User: How does this 68-residue minibinder sit on its target, a HicB family antitoxin from a toxin-antitoxin system?

Target: MKNLEYYLNLPYEIIIKKLSDEDGGGYFARYKDFPYIMGDGDTQIQALEDAKEAFKCAISLMLEKGDYIKEPLNEESKVRINITLPKSLVEAIDQVSNNRSKFLADVAFRALR

Starting design: RRSRREIVEELFRRAARILRKLTGDPRAEAAFERVIEETGGDPSLDDLERFVEVWGRRYRARRRRRRR

Computed backbone of the complex, before any changes:
């Protein structure tokens, strides 16, 4: 069974950005695959550690609930499939996204959670 | 040991704190309290994702105004 330690050792991407002085200064960090998992701090390391603590909490909750937990793309290769969708749905997707597969995958991950 | 509700609340509070900094709007934290009420005191990670999505739009809009 995949436990907390399994996910802690996966190569999730973390985005760190410097905040402008107008935004209060310091740094914030967030997980690319879980945009709601964030942290901040006066240094890049503090922001990273804060985000990692939030990550531990979120993953622990997902495990307790039995939610599907998205893994970084490098764990599994993509699979090409052929599907048929209503033309109007595809057009609507194209109006809000430049990558149909990414859009569909993001929606599917949310629904599977 | 913290409960499921306490864990989600902590994640929300953290996000609200950061989004307040990013948007410059102190109401981000008050908006967290409204989500608690609307979910009957049991918000989910989906609710947190939606909250961050809404406030992320405000941050991006604020950045566009700064990019004269």
């Amino acid at each position: 069974m995949k436990n907390l330690e399994y996910y802690l050792n996966l190569p999730y991407e973390i985005i760190i950005k410097k905040l402008s002085d107008e935004d209060g200064g310091g740094y914030f960090a967030r997980y690319k695959d879980f945009p709601y998992i964030m942290g901040d701090g006066d240094t890049q390391i503090q922001a990273l550690e804060d985000a990692k603590e939030a990550f531990k909490c979120a993953i622990s909750l997902m495990l307790e609930k039995g939610d599907y937990i998205k893994e970084p793309l490098n764990e599994e290769s993509k699979v090409r499939i052929n599907i048929t969708l209503p033309k109007s749905l595809v057009e609507a997707i194209d109006q809000v996204s430049n990558n149909r597969s990414k859009f569909l995958a993001d929606v599917a991950f949310r629904a599977l959670r | 040991r913290r409960s499921r509700r306490e864990i989600v609340e902590e994640l929300f509070r953290r996000a609200a704190r950061i989004l307040r900094k990013l948007t410059g709007d102190p109401r981000a934290e008050a908006a967290f309290e409204r989500v608690i009420e609307e979910t009957g005191g049991d918000p989910s990670l989906d609710d947190l994702e939606r909250f961050v999505e809404v406030w992320g739009r405000r941050y991006r809009a604020r950045r566009r105004r700064r990019r004269r």

Reply: All structures and outcomes here come from computation rather than experiment. The binder uses its first and third helices. On the first, Leu11 lies against the target's Ala54, Cys57 and Ala58, Ile18 covers a target strand from Met38 to Asp40, and Arg14, Arg17 and Lys21 face the target's acidic Asp40 and Asp50. The third helix runs past the target's Tyr36 and ends with arginines beside an acidic loop.

This design is the current lead. Each round mutates the lead, and mutations carry forward only when the prediction improves.

User: With L22I, would the binder be expected to hold the target more firmly?

Reply: No, about as firmly in the prediction. Binder Leu22, in the first helix, rests on the target's Phe28. Isoleucine keeps that contact and also reaches the target's Leu19, while binder Arg14 gains contact with target Met38 and loses its hydrogen bond to the backbone of target Asp50.

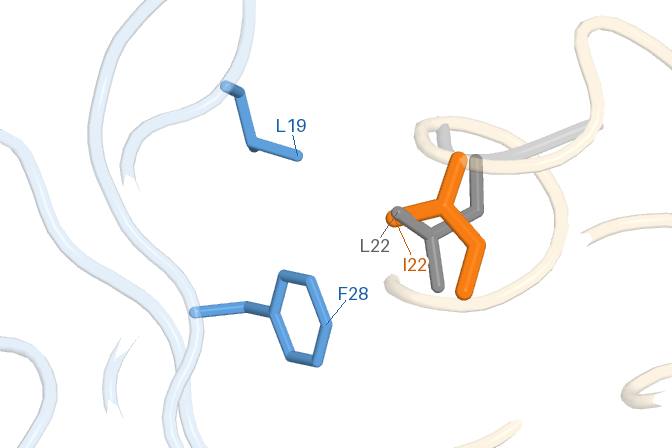
L22I, with the old side chain in gray, the new one in orange, and target Leu19 and Phe28 in blue. These views use one predicted model apiece and draw its polar contacts as dashes; only those that persist from model to model count as bonds in the text.

User: What happens to predicted binding with R66A?

Reply: It likely stays put. Near the binder's end, Arg66 hydrogen bonds to target Ser20 and forms salt bridges with Glu22 and Asp23. Alanine gives these up. They may be worth little, or a new bridge from binder Arg4 to target Glu64 may compensate.

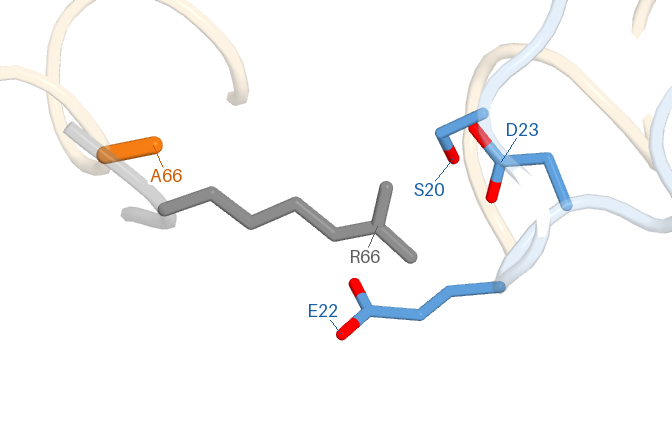
R66A beside target Ser20, Glu22 and Asp23.

User: Is the L11F variant a poorer predicted binder than the current lead?

Reply: Yes, it is modelled as poorer. Phenylalanine keeps the leucine's contacts with target Ala54, Cys57 and Ala58 and adds Leu61. The rigid ring may be too bulky where the helices meet closely.

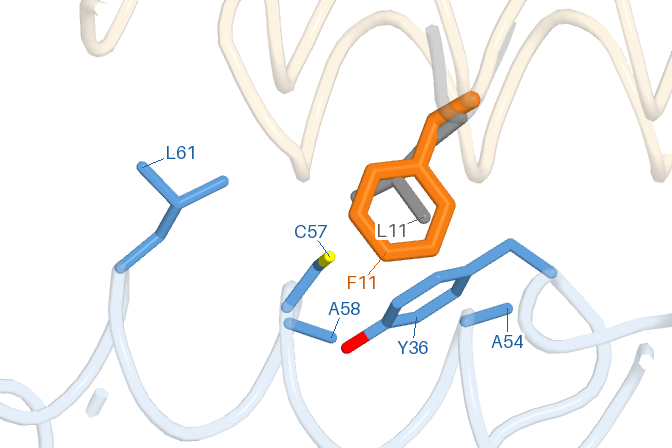
L11F with target Tyr36, Ala54, Cys57, Ala58 and Leu61.

User: Would I18Y give a firmer modelled hold?

Reply: No, a looser one is predicted. Binder Ile18 lies across target Met38, Gly39 and Asp40. Tyrosine keeps Met38 and reaches Phe28 but leaves Gly39 and Asp40, suggesting that a compact, branched side chain fits better over the backbone that glycine exposes.

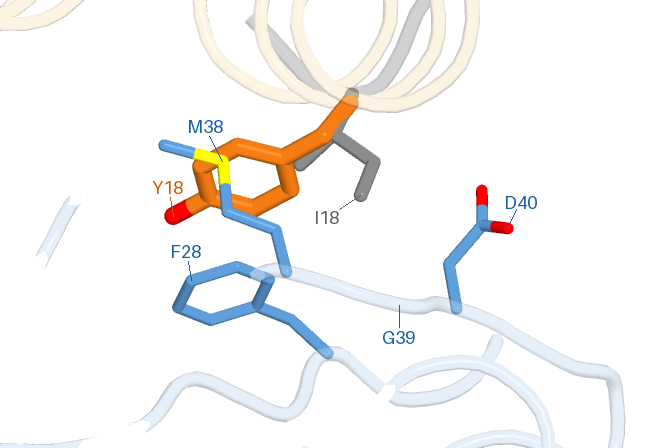
I18Y with target Phe28, Met38, Gly39 and Asp40.

User: What do K21H and D46E together do to predicted binding?

Reply: It likely goes down. Binder Lys21 bridges to target Asp40, whereas the shorter, mostly neutral histidine touches target Leu19. In the third helix, Asp46 pairs with target Arg113, but glutamate finds no stable partner. Either lost bridge could matter, and this round cannot separate them.

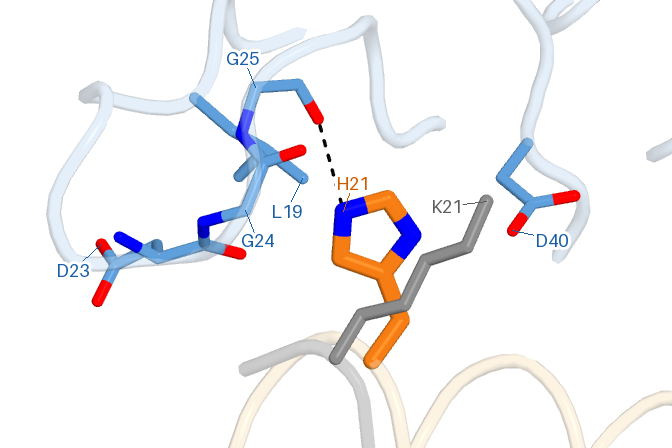
K21H near target Leu19, Asp23 and Asp40.

User: Is E49V expected to bind more poorly than the current lead?

Reply: No, it is computed to be equivalent. Binder Glu49, in the third helix, leans on target Tyr36 and pairs with Arg113. Valine keeps only the tyrosine contact. The charge looks dispensable, though a new bridge from binder Arg2 to target Glu53 may offset its loss.

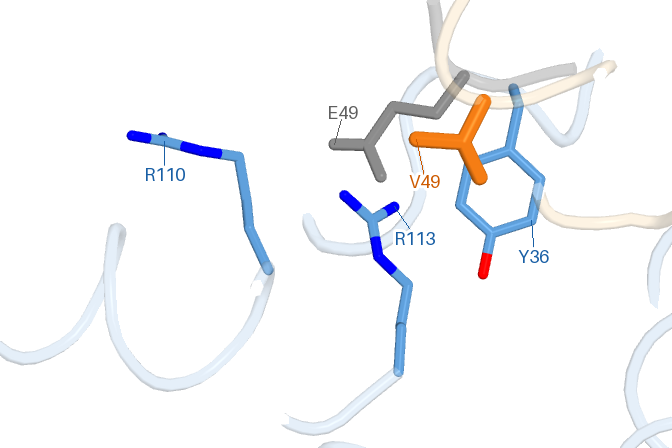
E49V with target Tyr36, Arg110 and Arg113.

User: Would L45I tighten the predicted grip?

Reply: No, the modelled grip is much the same. Early in the binder's third helix, Leu45 touches target Leu61 and Met62. Isoleucine meets Tyr36 and Arg113 instead, apparently an even trade.

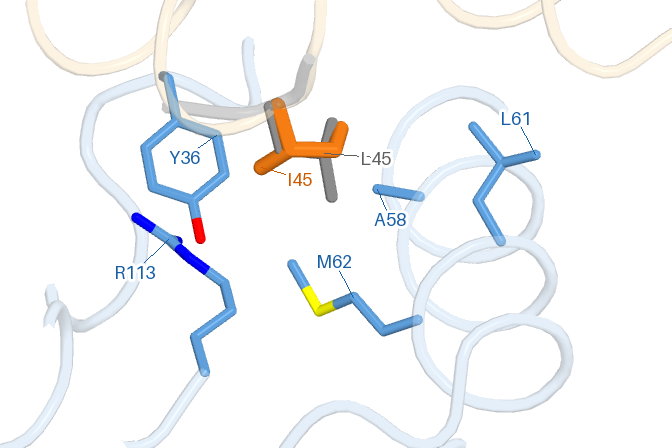
L45I among target Tyr36, Leu61, Met62 and Arg113.

User: How does computed binding respond to D46Y?

Reply: It likely holds steady. The binder loses the bridge from Asp46 to target Arg113, and tyrosine makes no lasting contact. That hints that K21H was the costly half of the earlier pair, without proving it.

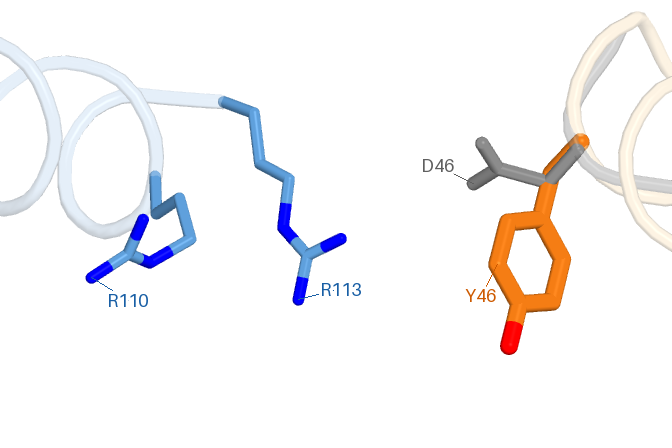
D46Y near target Arg110 and Arg113.

User: Is a variant with R1K and R14M predicted to be a poorer binder?

Reply: Yes, far poorer in the prediction. Binder Arg1 sits in a loop with no regular target partner, while Arg14 touches target Ala54 and holds Asp50 by both charge and a backbone hydrogen bond. The variant cannot be placed reliably, so its contacts are unknown. Losing Arg14's charge is the likelier cause, though both mutations came together.

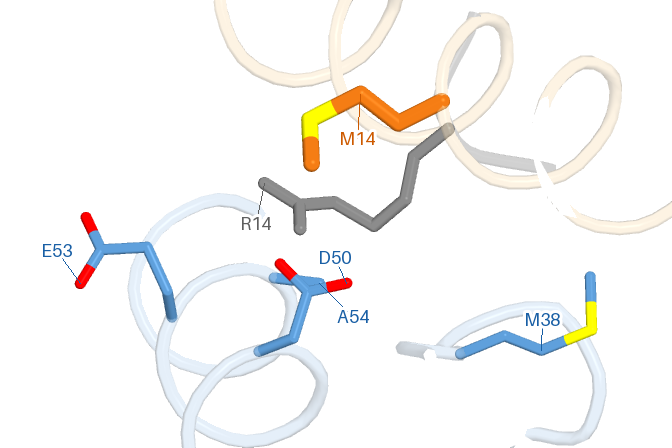
R14M laid onto the earlier design's pose, with target Met38, Asp50, Glu53 and Ala54.

User: With E49K, would the modelled binder hold on more firmly?

Reply: No, it is expected to hold about as before. Lysine still lies against target Tyr36, but binder positions 49 and 46 both lose their bridges to target Arg113. Tolerance of a reversed charge suggests that those bridges contribute little.

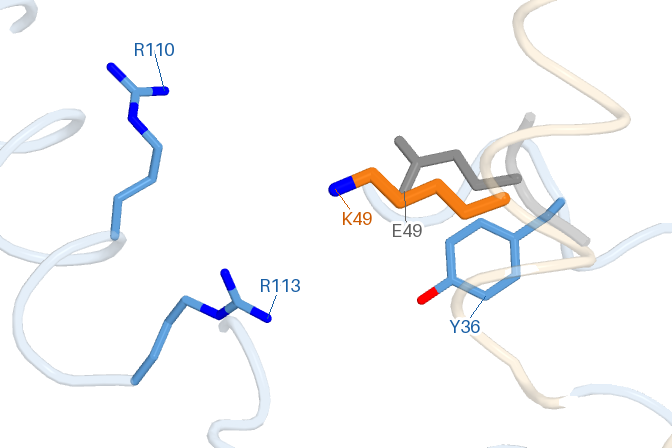
E49K with target Tyr36, Arg110 and Arg113.

User: What happens to predicted binding with R17E and L48F?

Reply: It likely falls sharply. In the lead, binder Arg17 bridges to target Asp40 and Asp50, and binder Leu48 rests on target Tyr36. No trustworthy arrangement emerges for the variant. Glutamate could repel the aspartates, and phenylalanine could crowd the tyrosine, but neither effect is isolated.

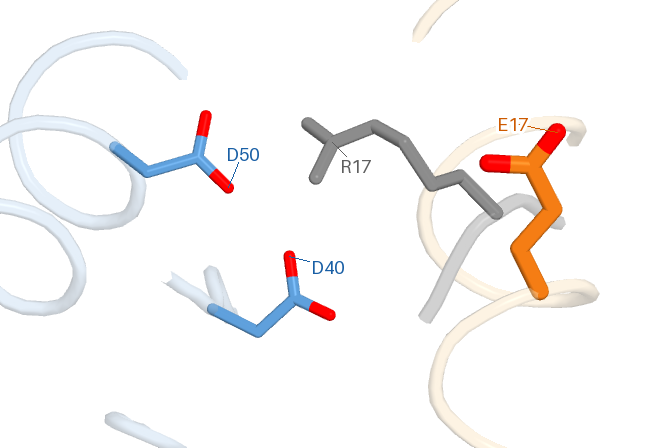
R17E with target Asp40 and Asp50.

User: Does D46A make a poorer predicted binder than the current lead?

Reply: No, an equivalent one in the model. Alanine drops the bridge to target Arg113 and makes no replacement contact. With small alanine and large tyrosine both tolerated, binder position 46 appears peripheral.

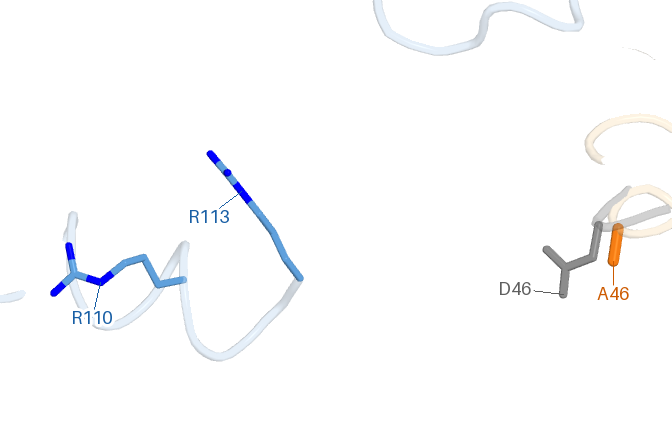
D46A near target Arg110 and Arg113.

User: Would A15I with V52F be expected to grip more firmly?

Reply: No, the predicted grip is far weaker. Binder Ala15, in the first helix, only grazes target Met38, while Val52, in the third, sits against target Tyr36 and Met38. The variant has no dependable placement. Enlarging both residues around the same methionine may overfill the space, though either alone might be responsible.

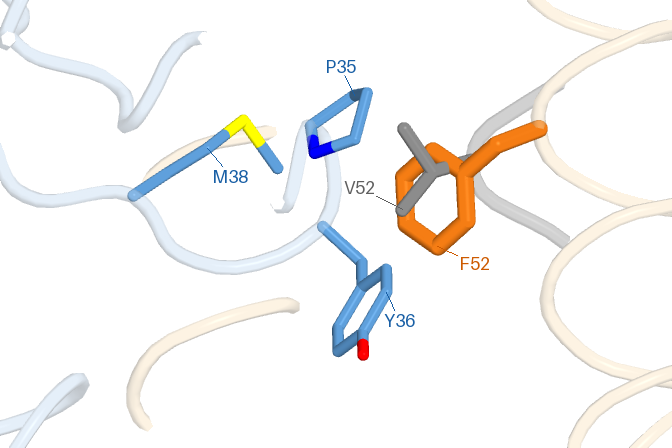
V52F laid onto the earlier design's pose, with target Pro35, Tyr36 and Met38.

User: What does L22A do to computed binding?

Reply: It likely goes up, and this variant becomes the current lead. Leucine rested on target Phe28, whereas alanine only brushes that ring and the target's Leu19 and Asp23. Binder Tyr59 now meets Phe28, and binder Lys21 reaches target Leu19, although the binder's Val52 leaves target Met38 and its Arg14 loses the backbone hydrogen bond. Since the leucine-sized isoleucine made no difference, removing bulk may be what lets neighbours settle against the target.

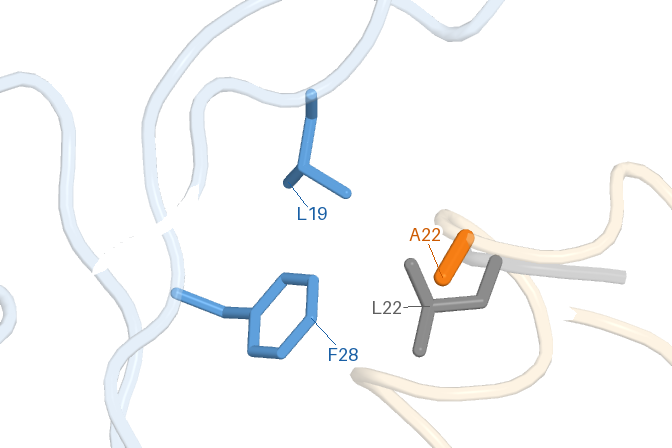
L22A with target Leu19 and Phe28.

User: Is I18V predicted to bind more poorly than this new lead?

Reply: Yes, it is computed to be poorer. Binder Ile18 now touches target Phe28, Met38, Gly39 and Asp40, and valine touches the same residues, so the contacts alone do not explain the drop. Being a carbon smaller, valine may fill the site less snugly.

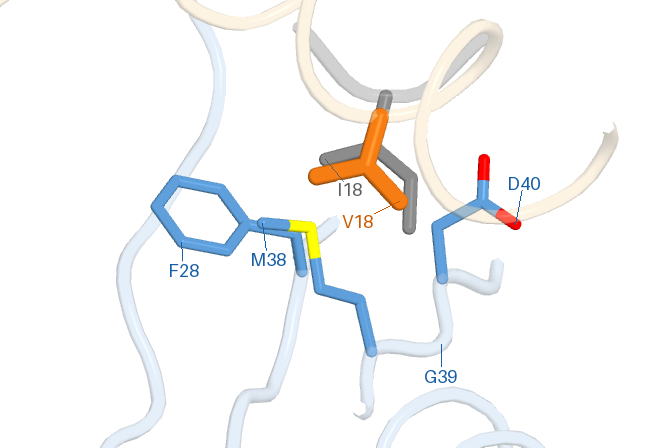
I18V with target Phe28, Met38, Gly39 and Asp40.

User: Would E49L and R66W together strengthen the modelled hold?

Reply: No, they are predicted to weaken it greatly. Leucine at binder position 49 keeps target Tyr36 but loses this lead's bridges to Arg110 and Arg113. Tryptophan at 66 leaves target Ser20, Glu22 and Asp23 and merely skims Lys17 and Phe28. Binder Tyr59 also loses target Phe28, and binder Arg62 loses target Asp23. Both mutated positions tolerated losing their charge earlier, so this wider disturbance of the third helix may be the cause.

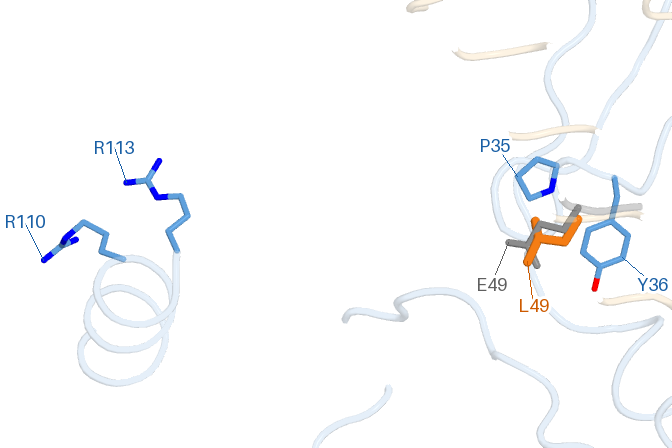
E49L with target Pro35, Tyr36, Arg110 and Arg113.

User: What becomes of predicted binding with R14Y and R63Y?

Reply: It likely drops steeply. Binder Arg14 pairs with target Asp50 and touches Ala54, while binder Arg63 sits near the like charge of target Lys17. The variant's position is too uncertain to give contacts. Any relief of that repulsion is apparently outweighed, and suspicion again falls on losing Arg14, though it has not been changed alone.

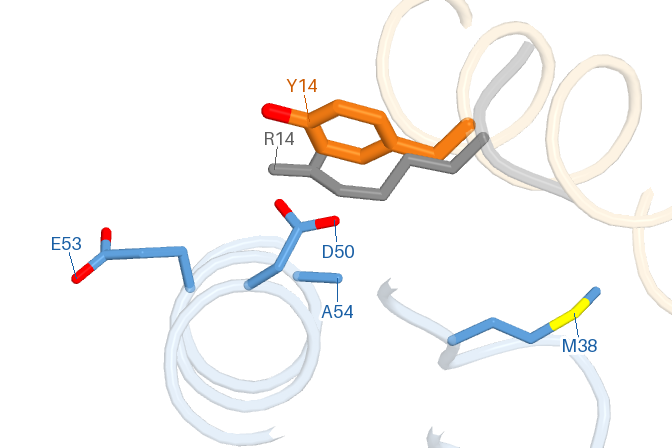
R14Y with target Met38, Asp50, Glu53 and Ala54.

User: Is the variant with A28V and E49D a poorer predicted binder than the current lead?

Reply: No, it is modelled as better, and both mutations carry forward. Binder position 28, in the second helix, has no lasting target contact as alanine or valine. At 49, the shorter aspartate keeps target Tyr36 and the Arg113 bridge, loses the Arg110 bridge, and now also nestles against Arg113. Binder Arg14 gains target Gly39. The benefit could come from a closer fit at 49, from valine's effect within the binder, or both.

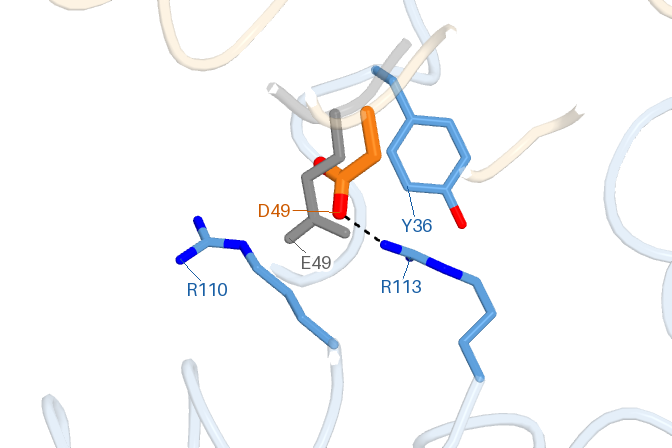
E49D with target Tyr36, Arg110 and Arg113.

User: With S44T, would the predicted hold be firmer?

Reply: No, it is expected to be about the same, so the lead stands. Binder position 44 lies in the loop before the third helix, where neither serine nor the similar threonine steadily engages the target.

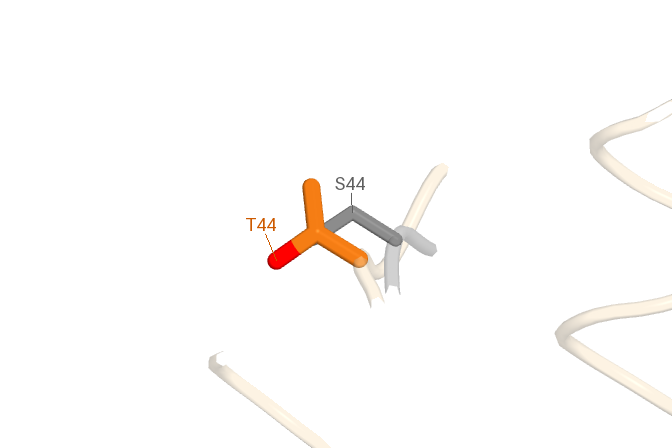
S44T, with no target residue near enough to be drawn.

User: Which design is best overall?

Reply: The one carrying L22A, A28V and E49D. It is predicted to bind far better than the start, with a confidently modelled interface.

Final design: RRSRREIVEELFRRAARILRKATGDPRVEAAFERVIEETGGDPSLDDLDRFVEVWGRRYRARRRRRRR

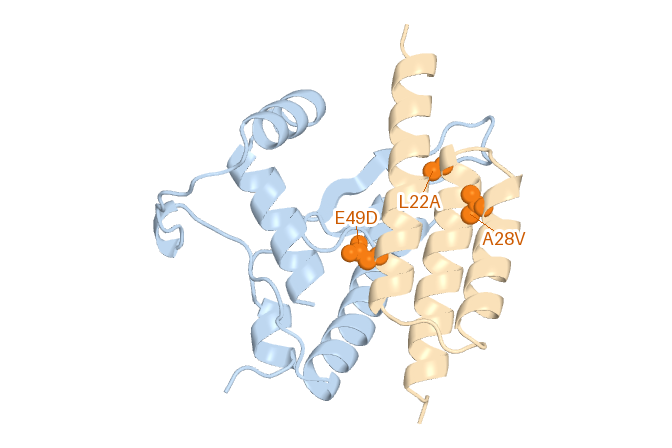
The final complex, with the target in pale blue, the binder in pale orange, and side chains that differ from the start as orange spheres.

User: What does this target want from a binder?

Reply: The predictions favor positive side chains at binder positions 14, 17 and 21, facing target Asp40 and Asp50, although that evidence comes from paired mutations. They also favor closely fitted aliphatic residues: leucine at 11 against the target helix and isoleucine at 18 over the strand. At 22, small alanine does best, apparently making room for binder Tyr59 on target Phe28.

Along the binder's third helix, the favored design sets Leu48, Asp49 and Val52 against target Tyr36, with Asp49 supported only in combination with Val28. Salt bridges from binder positions 46, 49 and 66 each look dispensable.

The predictions argue against aromatic rings at 11 or 18 and against shrinking 18. Less certainly, they disfavor adding bulk around target Met38 and Tyr36, placing an acid opposite Asp40 and Asp50, or disturbing the contacts of binder Tyr59 and Arg62.